# Antibody mutations at the surface of a GIY-YIG domain-containing protein

The target is a bacterial GIY-YIG domain-containing protein: MPNNERATAENLHHVYILKCSDGKSYTGCTNNLSNRLARHRKGQVHFTKSRLPVELITYITFNDKYKAYQFEKYLKSGSGRAFMNKRLI

The starting antibody Fv, with heavy (HC) and light (LC) chains each numbered sequentially, is: VH: EVQLVESGGGLVQPGGSLRLSCAASGFTLDYYTMHWVRQATGKGLEWVSGIDTTGATDYPDSVKGRFTISRENAKNSLYLQMNSLRAGDTAVYYCARFESFPEDDGYEYDVWGQGTTVTVSS VL: DIQMTQSPSTLSASVGDRVTITCRASQSIDDELAWYQQKPGKAPKLLIYKASTLQSGVPSRFSGSGSGTEFTLTISSLQPDDFATYYCKQYYSDITFGQGTKVEIK

Structure prediction before any mutation:
Amino acid sequence: MPNNERATAENLHHVYILKCSDGKSYTGCTNNLSNRLARHRKGQVHFTKSRLPVELITYITFNDKYKAYQFEKYLKSGSGRAFMNKRLI
Amino acid sequence: EVQLVESGGGLVQPGGSLRLSCAASGFTLDYYTMHWVRQATGKGLEWVSGIDTTGATDYPDSVKGRFTISRENAKNSLYLQMNSLRAGDTAVYYCARFESFPEDDGYEYDVWGQGTTVTVSS
Amino acid sequence: DIQMTQSPSTLSASVGDRVTITCRASQSIDDELAWYQQKPGKAPKLLIYKASTLQSGVPSRFSGSGSGTEFTLTISSLQPDDFATYYCKQYYSDITFGQGTKVEIK
């Protein structure tokens, strides 16, 4: 797995879902999931800092940033939230 | 075709209250993160509230406990209830859509209203 | 809060000039910086996000650079439409804006 793990980390985009302390989710998209999760856990992210601790429920990885962006927008839509609640969290 | 229109601004005395409204058209407001951003005359911009797609809200310390953001899906509208107003709250208040961008995970304001003016004066 | 400090506060320039505006963050914000343009009586308009990525429809004479604590916005050849106030904004933590840089006709 050596070339794919090293070469593609910056080109991969992750749509991720957190469970927050208020029982609600947070959906985001990033090309650096470990850094973004660390910022959430440190209270450095706007909409999650008052809702700590957070737990990563799942993430979906895309090699196309526009597909990742479209999927994040879908999960934030009415039908996407229904899908997320039924199938992903 | 995407549009935000603010209303409800006016003149109010210190200690008073106002409720601002922001009507959205061309998109379903409930599916987006929405913010209020204000600007005092001749001054810079200041974020004052946000509500995300799950309904979670946040505020800076300068307004926490005094301002409340909410939305009403049936009217496709965003609100800002402002209580215990001070002279320092005098500003133009914008509602804005806070959206993710495909380039490098940016989150920025892609749609703004034209603003509504709040004046707090005795 | 992360404080954003712009310089200069006001800049006088002529059409055709190269204009550079600086924004400094009180702590590292990686590349989580945007530039907005605002004309009198109008809402702000996004120019650049993630420090250097041009928003769609923004003229190529605008460019951004920097990371960490120091960032610049450059207008390579100032046009009449560019006389405005420019703000930097960070979203590494809470949202904060710089105090603005007004670009005026010399």
């Amino acid at each position: 797995m050596p070339n794919n793990e090293r070469a593609t980390a910056e080109n991969l985009h992750h749509v991720y879902i957190l469970k927050c302390s208020d029982g609600k989710s947070y959906t985001g998209c990033t090309n650096n999931l470990s850094n973004r999760l660390a910022r959430h856990r440190k209270g450095q992210v706007h909409f999650t800092k008052s809702r700590l601790p957070v737990e990563l429920i799942t993430y979906i990885t895309f090699n196309d940033k526009y597909k990742a962006y479209q999927f994040e927008k879908y999960l934030k839509s009415g039908s996407g939230r229904a899908f997320m609640n039924k199938r992903l969290i | 075709e995407v549009q935000l229109v603010e209303s409800g601004g006016g003149l109010v005395q210190p200690g008073g209250s106002l409720r601002l409204s922001c009507a959205a058209s061309g998109f379903t407001l409930d599916y987006y993160t929405m913010h209020w951003v204000r600007q005092a005359t001749g001054k810079g911009l200041e974020w004052v509230s946000g509500i995300d797609t799950t309904g979670a809200t946040d505020y800076p310390d300068s307004v926490k406990g005094r301002f409340t953001i909410s939305r009403e899906n049936a009217k496709n509208s965003l609100y800002l209830q402002m209580n215990s107003l001070r002279a320092g709250d005098t500003a133009v208040y914008y509602c804005a859509r806070f959206e993710s961008f495909p380039e490098d995970d940016g989150y920025e304001y892609d749609v703004w209203g034209q603003g509504t003016t709040v004046t707090v004066s005795s | 809060d992360i404080q954003m400090t712009q310089s200069p506060s006001t800049l006088s320039a002529s059409v055709g000039d190269r204009v550079t505006i600086t924004c400094r963050a009180s702590q590292s914000i990686d590349d989580e910086l945007a530039w907005y343009q605002q004309k009198p009586g109008k809402a702000p308009k996004l120019l650049i996000y993630k420090a250097s990525t041009l928003q769609s429809g923004v003229p190529s004479r605008f460019s951004g650079s920097g990371s960490g604590t120091e960032f610049t916005l450059t207008i390579s050849s100032l046009q009449p439409d560019d006389f405005a106030t420019y703000y930097c904004k960070q979203y590494y933590s809470d949202i904060t804006f710089g105090q603005g840089t007004k670009v005026e006709i010399k």

All structures and binding effects described here are computed predictions, not laboratory measurements.

## The heavy-chain loops

What happens when HC tyrosine 32 goes to asparagine and HC glycine 50 to glutamine?

The pair scores below the starting design, which stays in place. HC Tyr32 only grazes target Lys73, as HC Gly50 does target Phe47. The variant cannot be placed reliably, so its contacts are unknown. Glutamine may crowd a spot that suits glycine, but either mutation could be responsible.

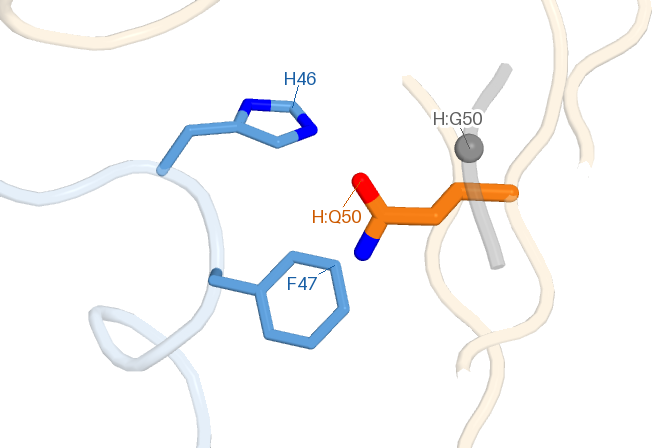
HC glycine 50 to glutamine is shown near target His46 and Phe47, with the old side chain gray, the new one orange and target residues blue. Each close-up shows one of several predicted models, with close polar atoms joined by dashes; the text goes by what most predictions agree on, which may be fewer bonds.

How does HC proline 102 to leucine fare?

It is inferior to the starting design by the score. The proline, in CDR-H3, rests against target Tyr66 and Tyr69, while the leucine variant has no dependable pose. Leucine is also hydrophobic, so the missing ingredient may be proline's compact ring or its restraint on the loop.

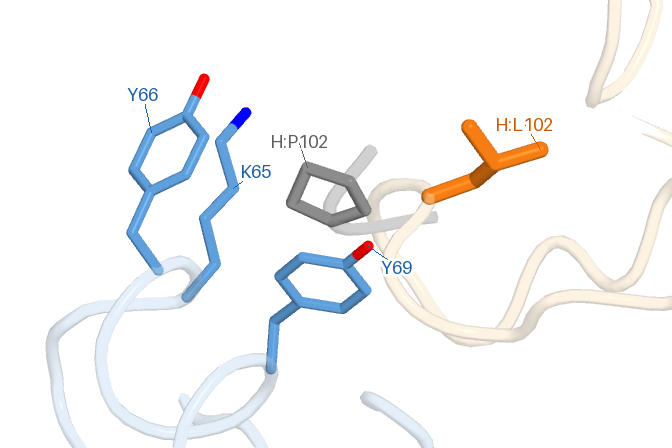
HC proline 102 to leucine is overlaid on the earlier pose beside target Lys65, Tyr66 and Tyr69.

## CDR-L3 and target His46

What does LC serine 93 to glutamate do?

It scores below the starting design. The serine lightly brushes target Arg39, Gln44 and His46, and the variant's placement is uncertain. A nearby arginine might seem to invite an acid, but the longer side chain may not fit here.

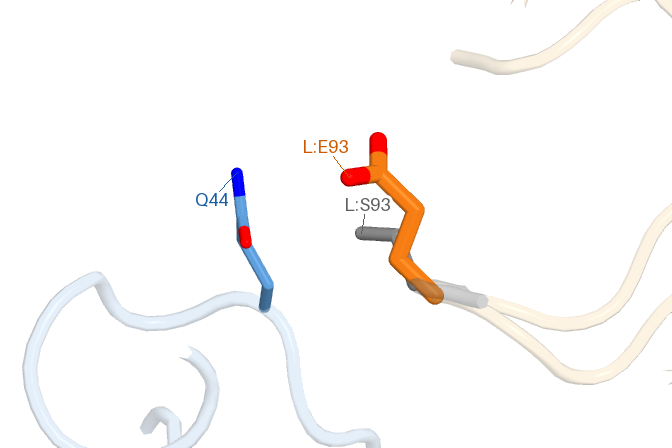
LC serine 93 to glutamate is shown with target Gln44.

And LC isoleucine 95 to glutamate?

This mutation scores above the starting design and is carried forward. Isoleucine hardly reaches target His46, whereas glutamate lies against it and forms a hydrogen bond. Giving the imidazole ring a polar partner plausibly explains the gain. Elsewhere, LC Tyr91 loses its packing with that histidine, and HC Glu103 settles against target Lys65.

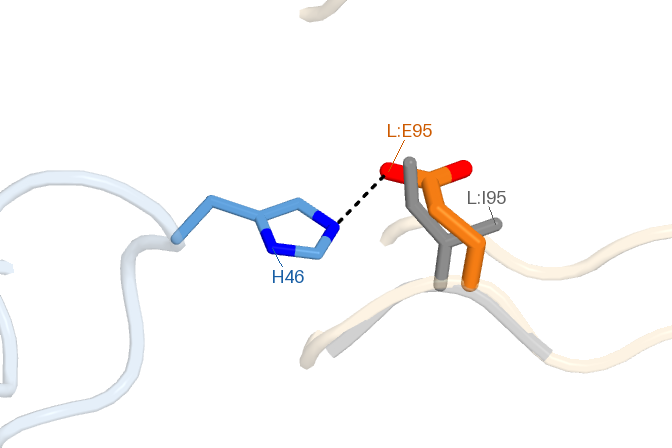
LC isoleucine 95 to glutamate is shown with target His46.

## Around target Arg39, Arg51 and Glu72

What comes of pairing HC alanine 56 to glutamine with LC glutamate 32 to tryptophan?

The result scores far below the best design so far. Beforehand, HC Ala56 sits against target Arg51, and LC Glu32 forms a salt bridge with target Arg39. No trustworthy pose emerges afterward. Tryptophan cannot keep the bridge, and both mutations add bulk, but their effects cannot be separated.

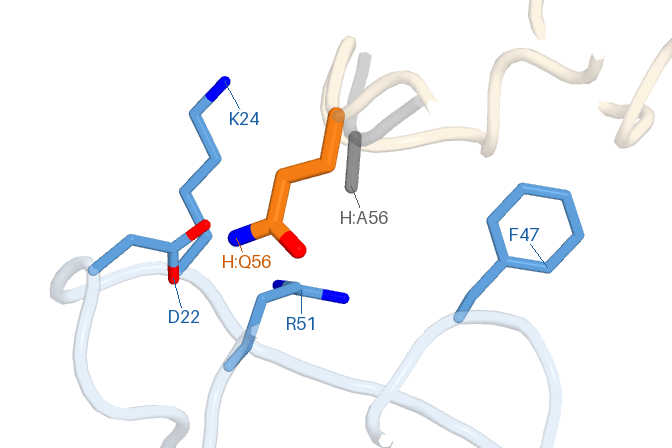
HC alanine 56 to glutamine is overlaid on the earlier pose among target Asp22, Lys24, Phe47 and Arg51.

What about HC serine 100 to lysine with LC glutamate 32 to asparagine?

By the score, this pair is far inferior to the best design so far. HC Ser100 hydrogen-bonds to target Glu72 and, through its backbone, to target Tyr69. The new contacts are unresolved. Lysine could in principle pair with the glutamate, but it brings a long, positive side chain toward a lysine-rich helix. This round also removes the LC Glu32 salt bridge again, a possible shared cause.

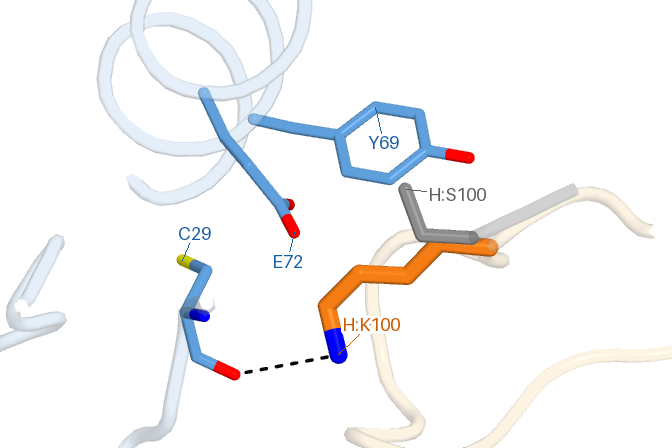
HC serine 100 to lysine is shown with target Cys29, Tyr69 and Glu72.

How does the design respond to HC aspartate 52 to tryptophan?

It scores far below the best design so far. This CDR-H2 aspartate both lies against target Phe47 and forms a salt bridge with target Arg51. The variant lacks a credible pose. A large, neutral ring probably sacrifices the charge pairing while crowding the phenylalanine.

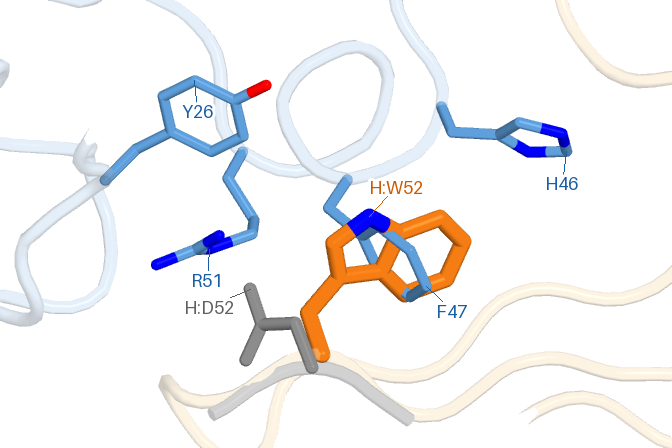
HC aspartate 52 to tryptophan is overlaid on the earlier pose near target Tyr26, His46, Phe47 and Arg51.

## The target's helices and the loops facing them

What follows from HC tyrosine 31 to aspartate together with LC tyrosine 91 to glutamate?

The pair scores far above the best design so far, and both mutations are kept. HC Tyr31, in CDR-H1, leans on target Ser77, Gly78 and Arg81. Aspartate retains the serine contact, hydrogen-bonds to the glycine's backbone and forms a salt bridge with the arginine. LC Tyr91 only skims target Arg39, and its replacement has no consistent target contact.

Elsewhere, HC Ser100 gains a hydrogen bond to target Lys76 and trades its backbone bond to target Tyr69 for packing. HC Asp104 gains a hydrogen bond to target His13, while HC Asp58 loses its bonds to target His46 and Lys49. HC Asp31 offers the most direct explanation, although this round does not isolate it.

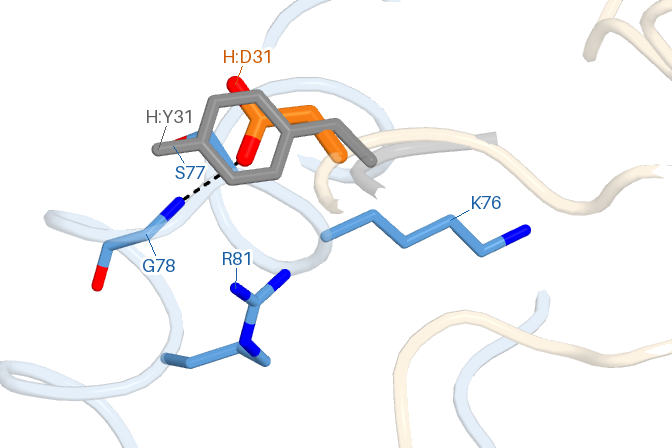
HC tyrosine 31 to aspartate is shown with target Lys76, Ser77, Gly78 and Arg81.

What does HC proline 102 to leucine do in this new background?

It scores below the best design so far. Leucine touches target Tyr66 and Tyr69 just as proline does, but neighboring contacts shift. HC Ser100 loses its packing with target Tyr69 and its bond to target Lys76, and HC Asp104 no longer rests on target His13. HC Asp105 does gain a bond to the backbone of target Cys29. Both leucine rounds suggest that proline helps shape CDR-H3.

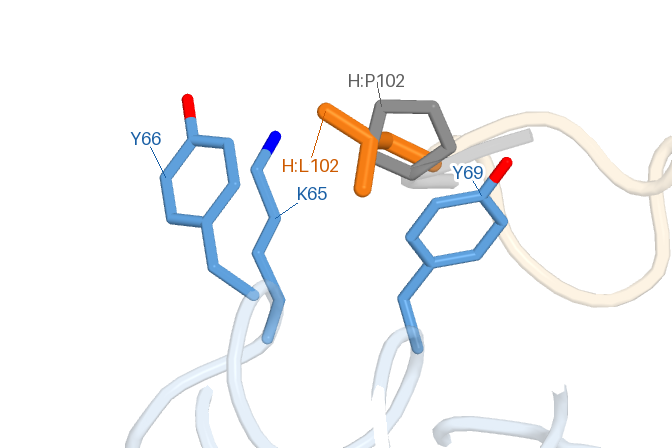
HC proline 102 to leucine is shown with target Lys65, Tyr66 and Tyr69.

Where does HC threonine 53 to arginine land?

It is far inferior by the score to the best design so far. Threonine nestles against target Lys76, and the arginine variant cannot be positioned with confidence. With target Lys73 and Arg81 also nearby, repulsion between positive charges is a reasonable inference.

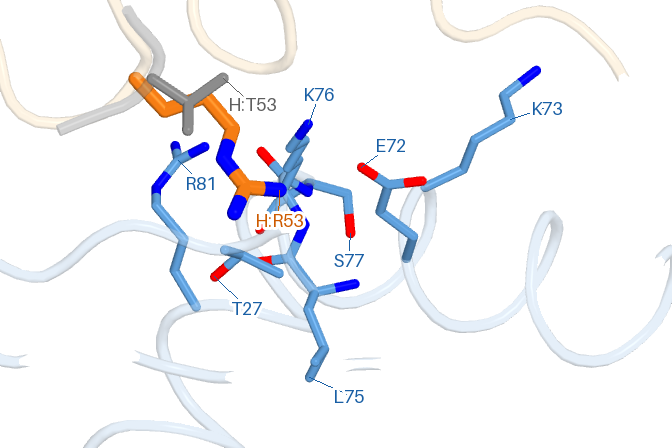
HC threonine 53 to arginine is overlaid on the earlier pose near target Glu72, Lys73, Lys76 and Arg81.

## The contacts of CDR-H3 and CDR-H2

What is the effect of HC aspartate 104 to glutamine?

It scores below the best design so far. The aspartate fits against target His13, Thr30 and Asn31, hydrogen-bonding to the histidine and to the asparagine's backbone. Glutamine holds no lasting contact. HC Tyr107 also loses its bond to the backbone of target Cys29, and HC Ser100 its bond to target Lys76. A short acid seems to anchor this stretch of loop.

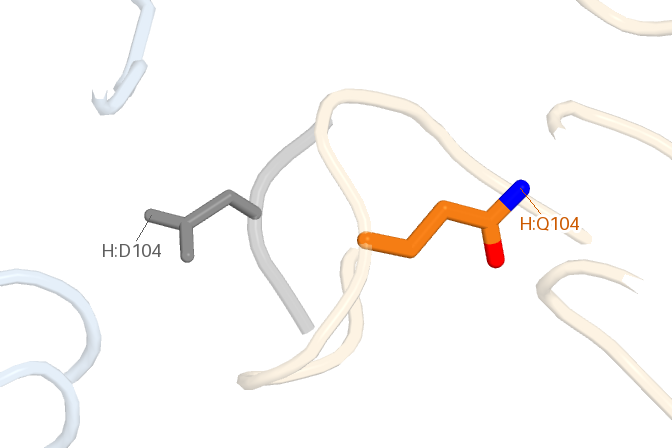
HC aspartate 104 to glutamine is shown with the old binder overlaid on the new pose and no target residue near enough to draw.

How do HC isoleucine 51 to serine and HC aspartate 52 to histidine fare together?

They score far below the best design so far, with no reliable pose. HC Ile51 has only marginal contact with target Phe47, though it may support its own loop. Replacing HC Asp52 again removes the acid paired with target Arg51. That loss fits both rounds at this position, but the serine may contribute too.

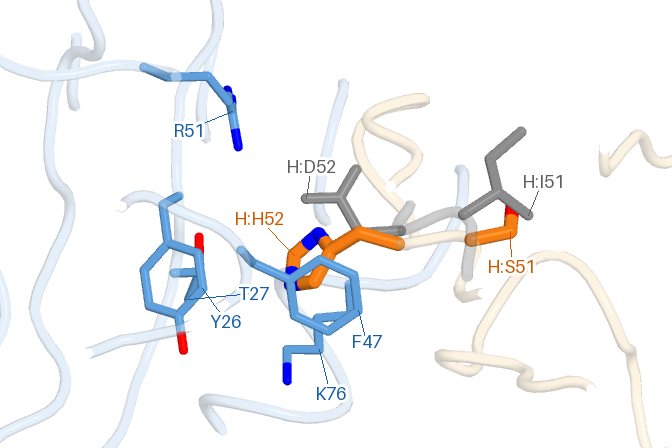
HC isoleucine 51 to serine and HC aspartate 52 to histidine are shown near target Tyr26, Phe47 and Arg51.

What about HC glutamate 99 to aspartate with HC phenylalanine 101 to leucine?

This pair is superior by the score to the best design so far, and both mutations are carried forward. Either acid at HC position 99 forms a salt bridge with target Lys73, and either residue at HC position 101 just grazes target Tyr69. The new contact is a backbone hydrogen bond from LC Ser93 to target Lys49. The local contacts do not explain the gain.

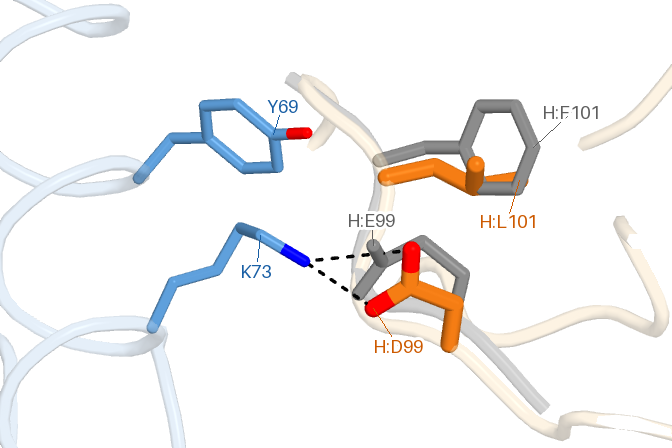
HC glutamate 99 to aspartate and HC phenylalanine 101 to leucine are shown with target Tyr69 and Lys73.

## Around target Lys24, His46 and Arg81

What happens with HC threonine 54 to alanine and LC glutamate 95 to isoleucine?

The combination scores far below the best design so far. Threonine's packing against target Lys24 dwindles to faint contact with target Lys24 and Ser25. The restored isoleucine touches target His46 but cannot hydrogen-bond to it, a plausible cost given the earlier gain from glutamate. Among other shifts, HC Asp104 lets go of target His13, and HC Ser100 bonds to target Lys73 instead of Lys76.

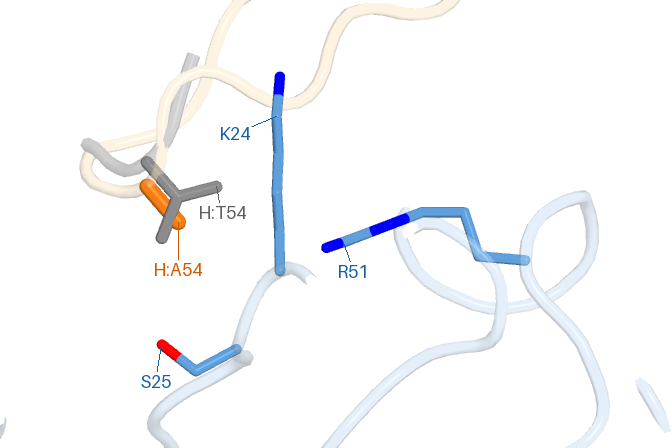
HC threonine 54 to alanine is shown with target Lys24, Ser25 and Arg51.

What results from HC aspartate 31 to glutamate with HC aspartate 104 to asparagine?

By the score, the variant is far inferior to the best design so far. HC Glu31 touches target Lys76 and Ser77 and keeps the bond to target Gly78, but lacks the salt bridge to target Arg81. HC Asn104 gives up the aspartate's contacts and merely brushes target Cys29. Next door, HC Asp105 loses its salt bridge to target Arg36. Both length and charge appear to matter, although neither mutation is tested alone.

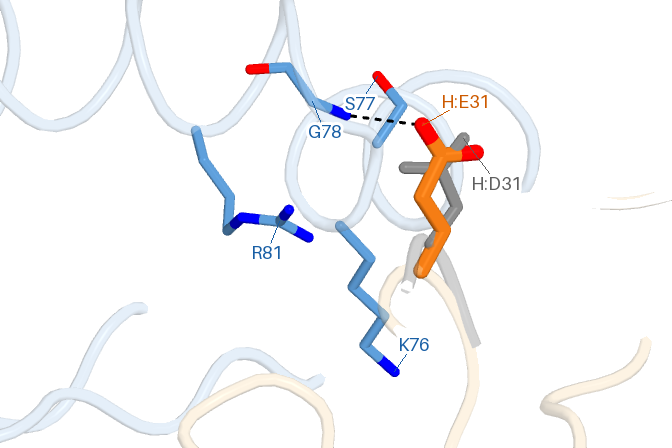
HC aspartate 31 to glutamate is shown with target Lys76, Ser77, Gly78 and Arg81.

How do HC threonine 53 to glutamine and LC aspartate 94 to glutamate compare?

Together they score about level with the best design so far and are not adopted. Glutamine keeps the contact with target Lys76 and also reaches target Arg81. LC Glu94 preserves the packing with target His46 and the salt bridge to target Lys49, though LC Ser93 loses its backbone bonds to both. Glutamine's apparent fit suggests that length alone does not explain the arginine result at HC position 53.

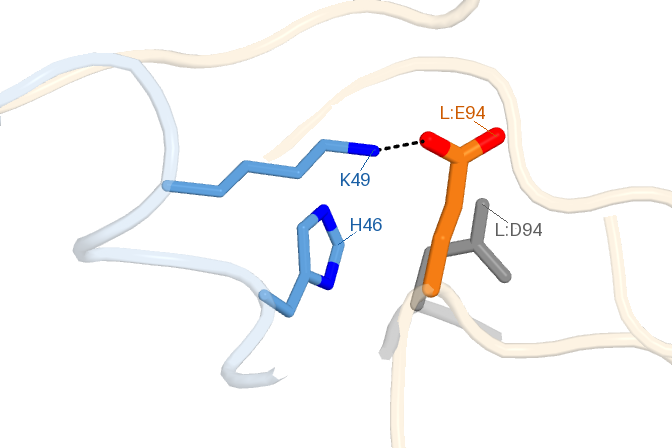
LC aspartate 94 to glutamate is shown with target His46 and Lys49.

What does HC threonine 54 to alanine do by itself?

It scores about the same as the best design so far, so threonine stays. Side-chain contact with target Lys24 fades again, while the backbone of HC Gly55 gains a hydrogen bond to that lysine. The earlier large drop therefore probably comes from losing LC Glu95, alone or in combination with the alanine.

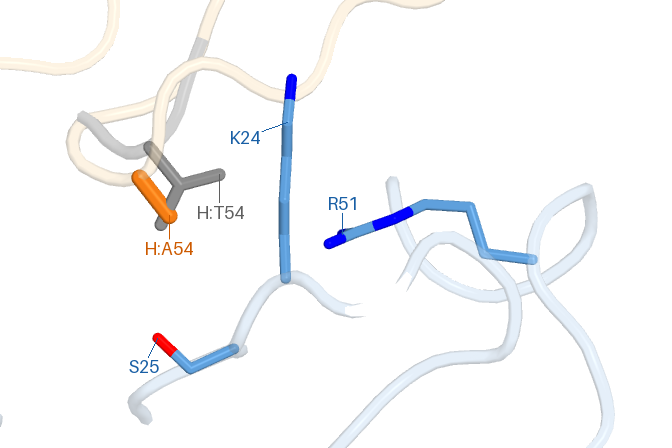
HC threonine 54 to alanine appears beside target Lys24, Ser25 and Arg51.

## The whole interface

Which design is best overall?

It combines LC isoleucine 95 to glutamate, HC tyrosine 31 to aspartate, LC tyrosine 91 to glutamate, HC glutamate 99 to aspartate and HC phenylalanine 101 to leucine. It scores far above the starting design, and its interface is predicted with confidence.

Its sequence is: VH: EVQLVESGGGLVQPGGSLRLSCAASGFTLDDYTMHWVRQATGKGLEWVSGIDTTGATDYPDSVKGRFTISRENAKNSLYLQMNSLRAGDTAVYYCARFDSLPEDDGYEYDVWGQGTTVTVSS VL: DIQMTQSPSTLSASVGDRVTITCRASQSIDDELAWYQQKPGKAPKLLIYKASTLQSGVPSRFSGSGSGTEFTLTISSLQPDDFATYYCKQEYSDETFGQGTKVEIK

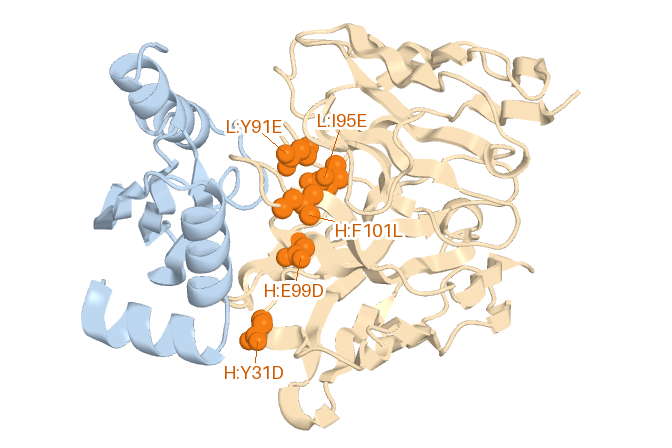
The final complex is shown with the target pale blue, the binder pale orange and side chains that differ from the start as orange spheres.

What does this target want from a binder?

The predictions favor acids placed precisely against its basic residues. HC Asp30 and Asp31 pair with target Arg81, HC Asp52 with target Arg51, HC Asp99 with target Lys73, and HC Glu103 with target Lys65. HC Asp105 and LC Glu32 share target Arg36, with the glutamate also reaching target Arg39, and LC Asp94 meets target Lys49. Target His46 and His13 take hydrogen bonds with LC Glu95 and HC Asp104, respectively, both choices supported by single mutations.

Between these charges, the predictions favor HC Pro102 against target Tyr69, small polar residues at HC position 100 and LC position 93, and no added bulk around target Phe47. HC position 54 tolerates alanine. They disfavor new positive charge beside the lysine-rich helix and neutral replacements for the anchoring acids. Negative charge alone is not enough, as LC Glu93 shows: an acid is expected to help binding where its length and position let it meet a partner.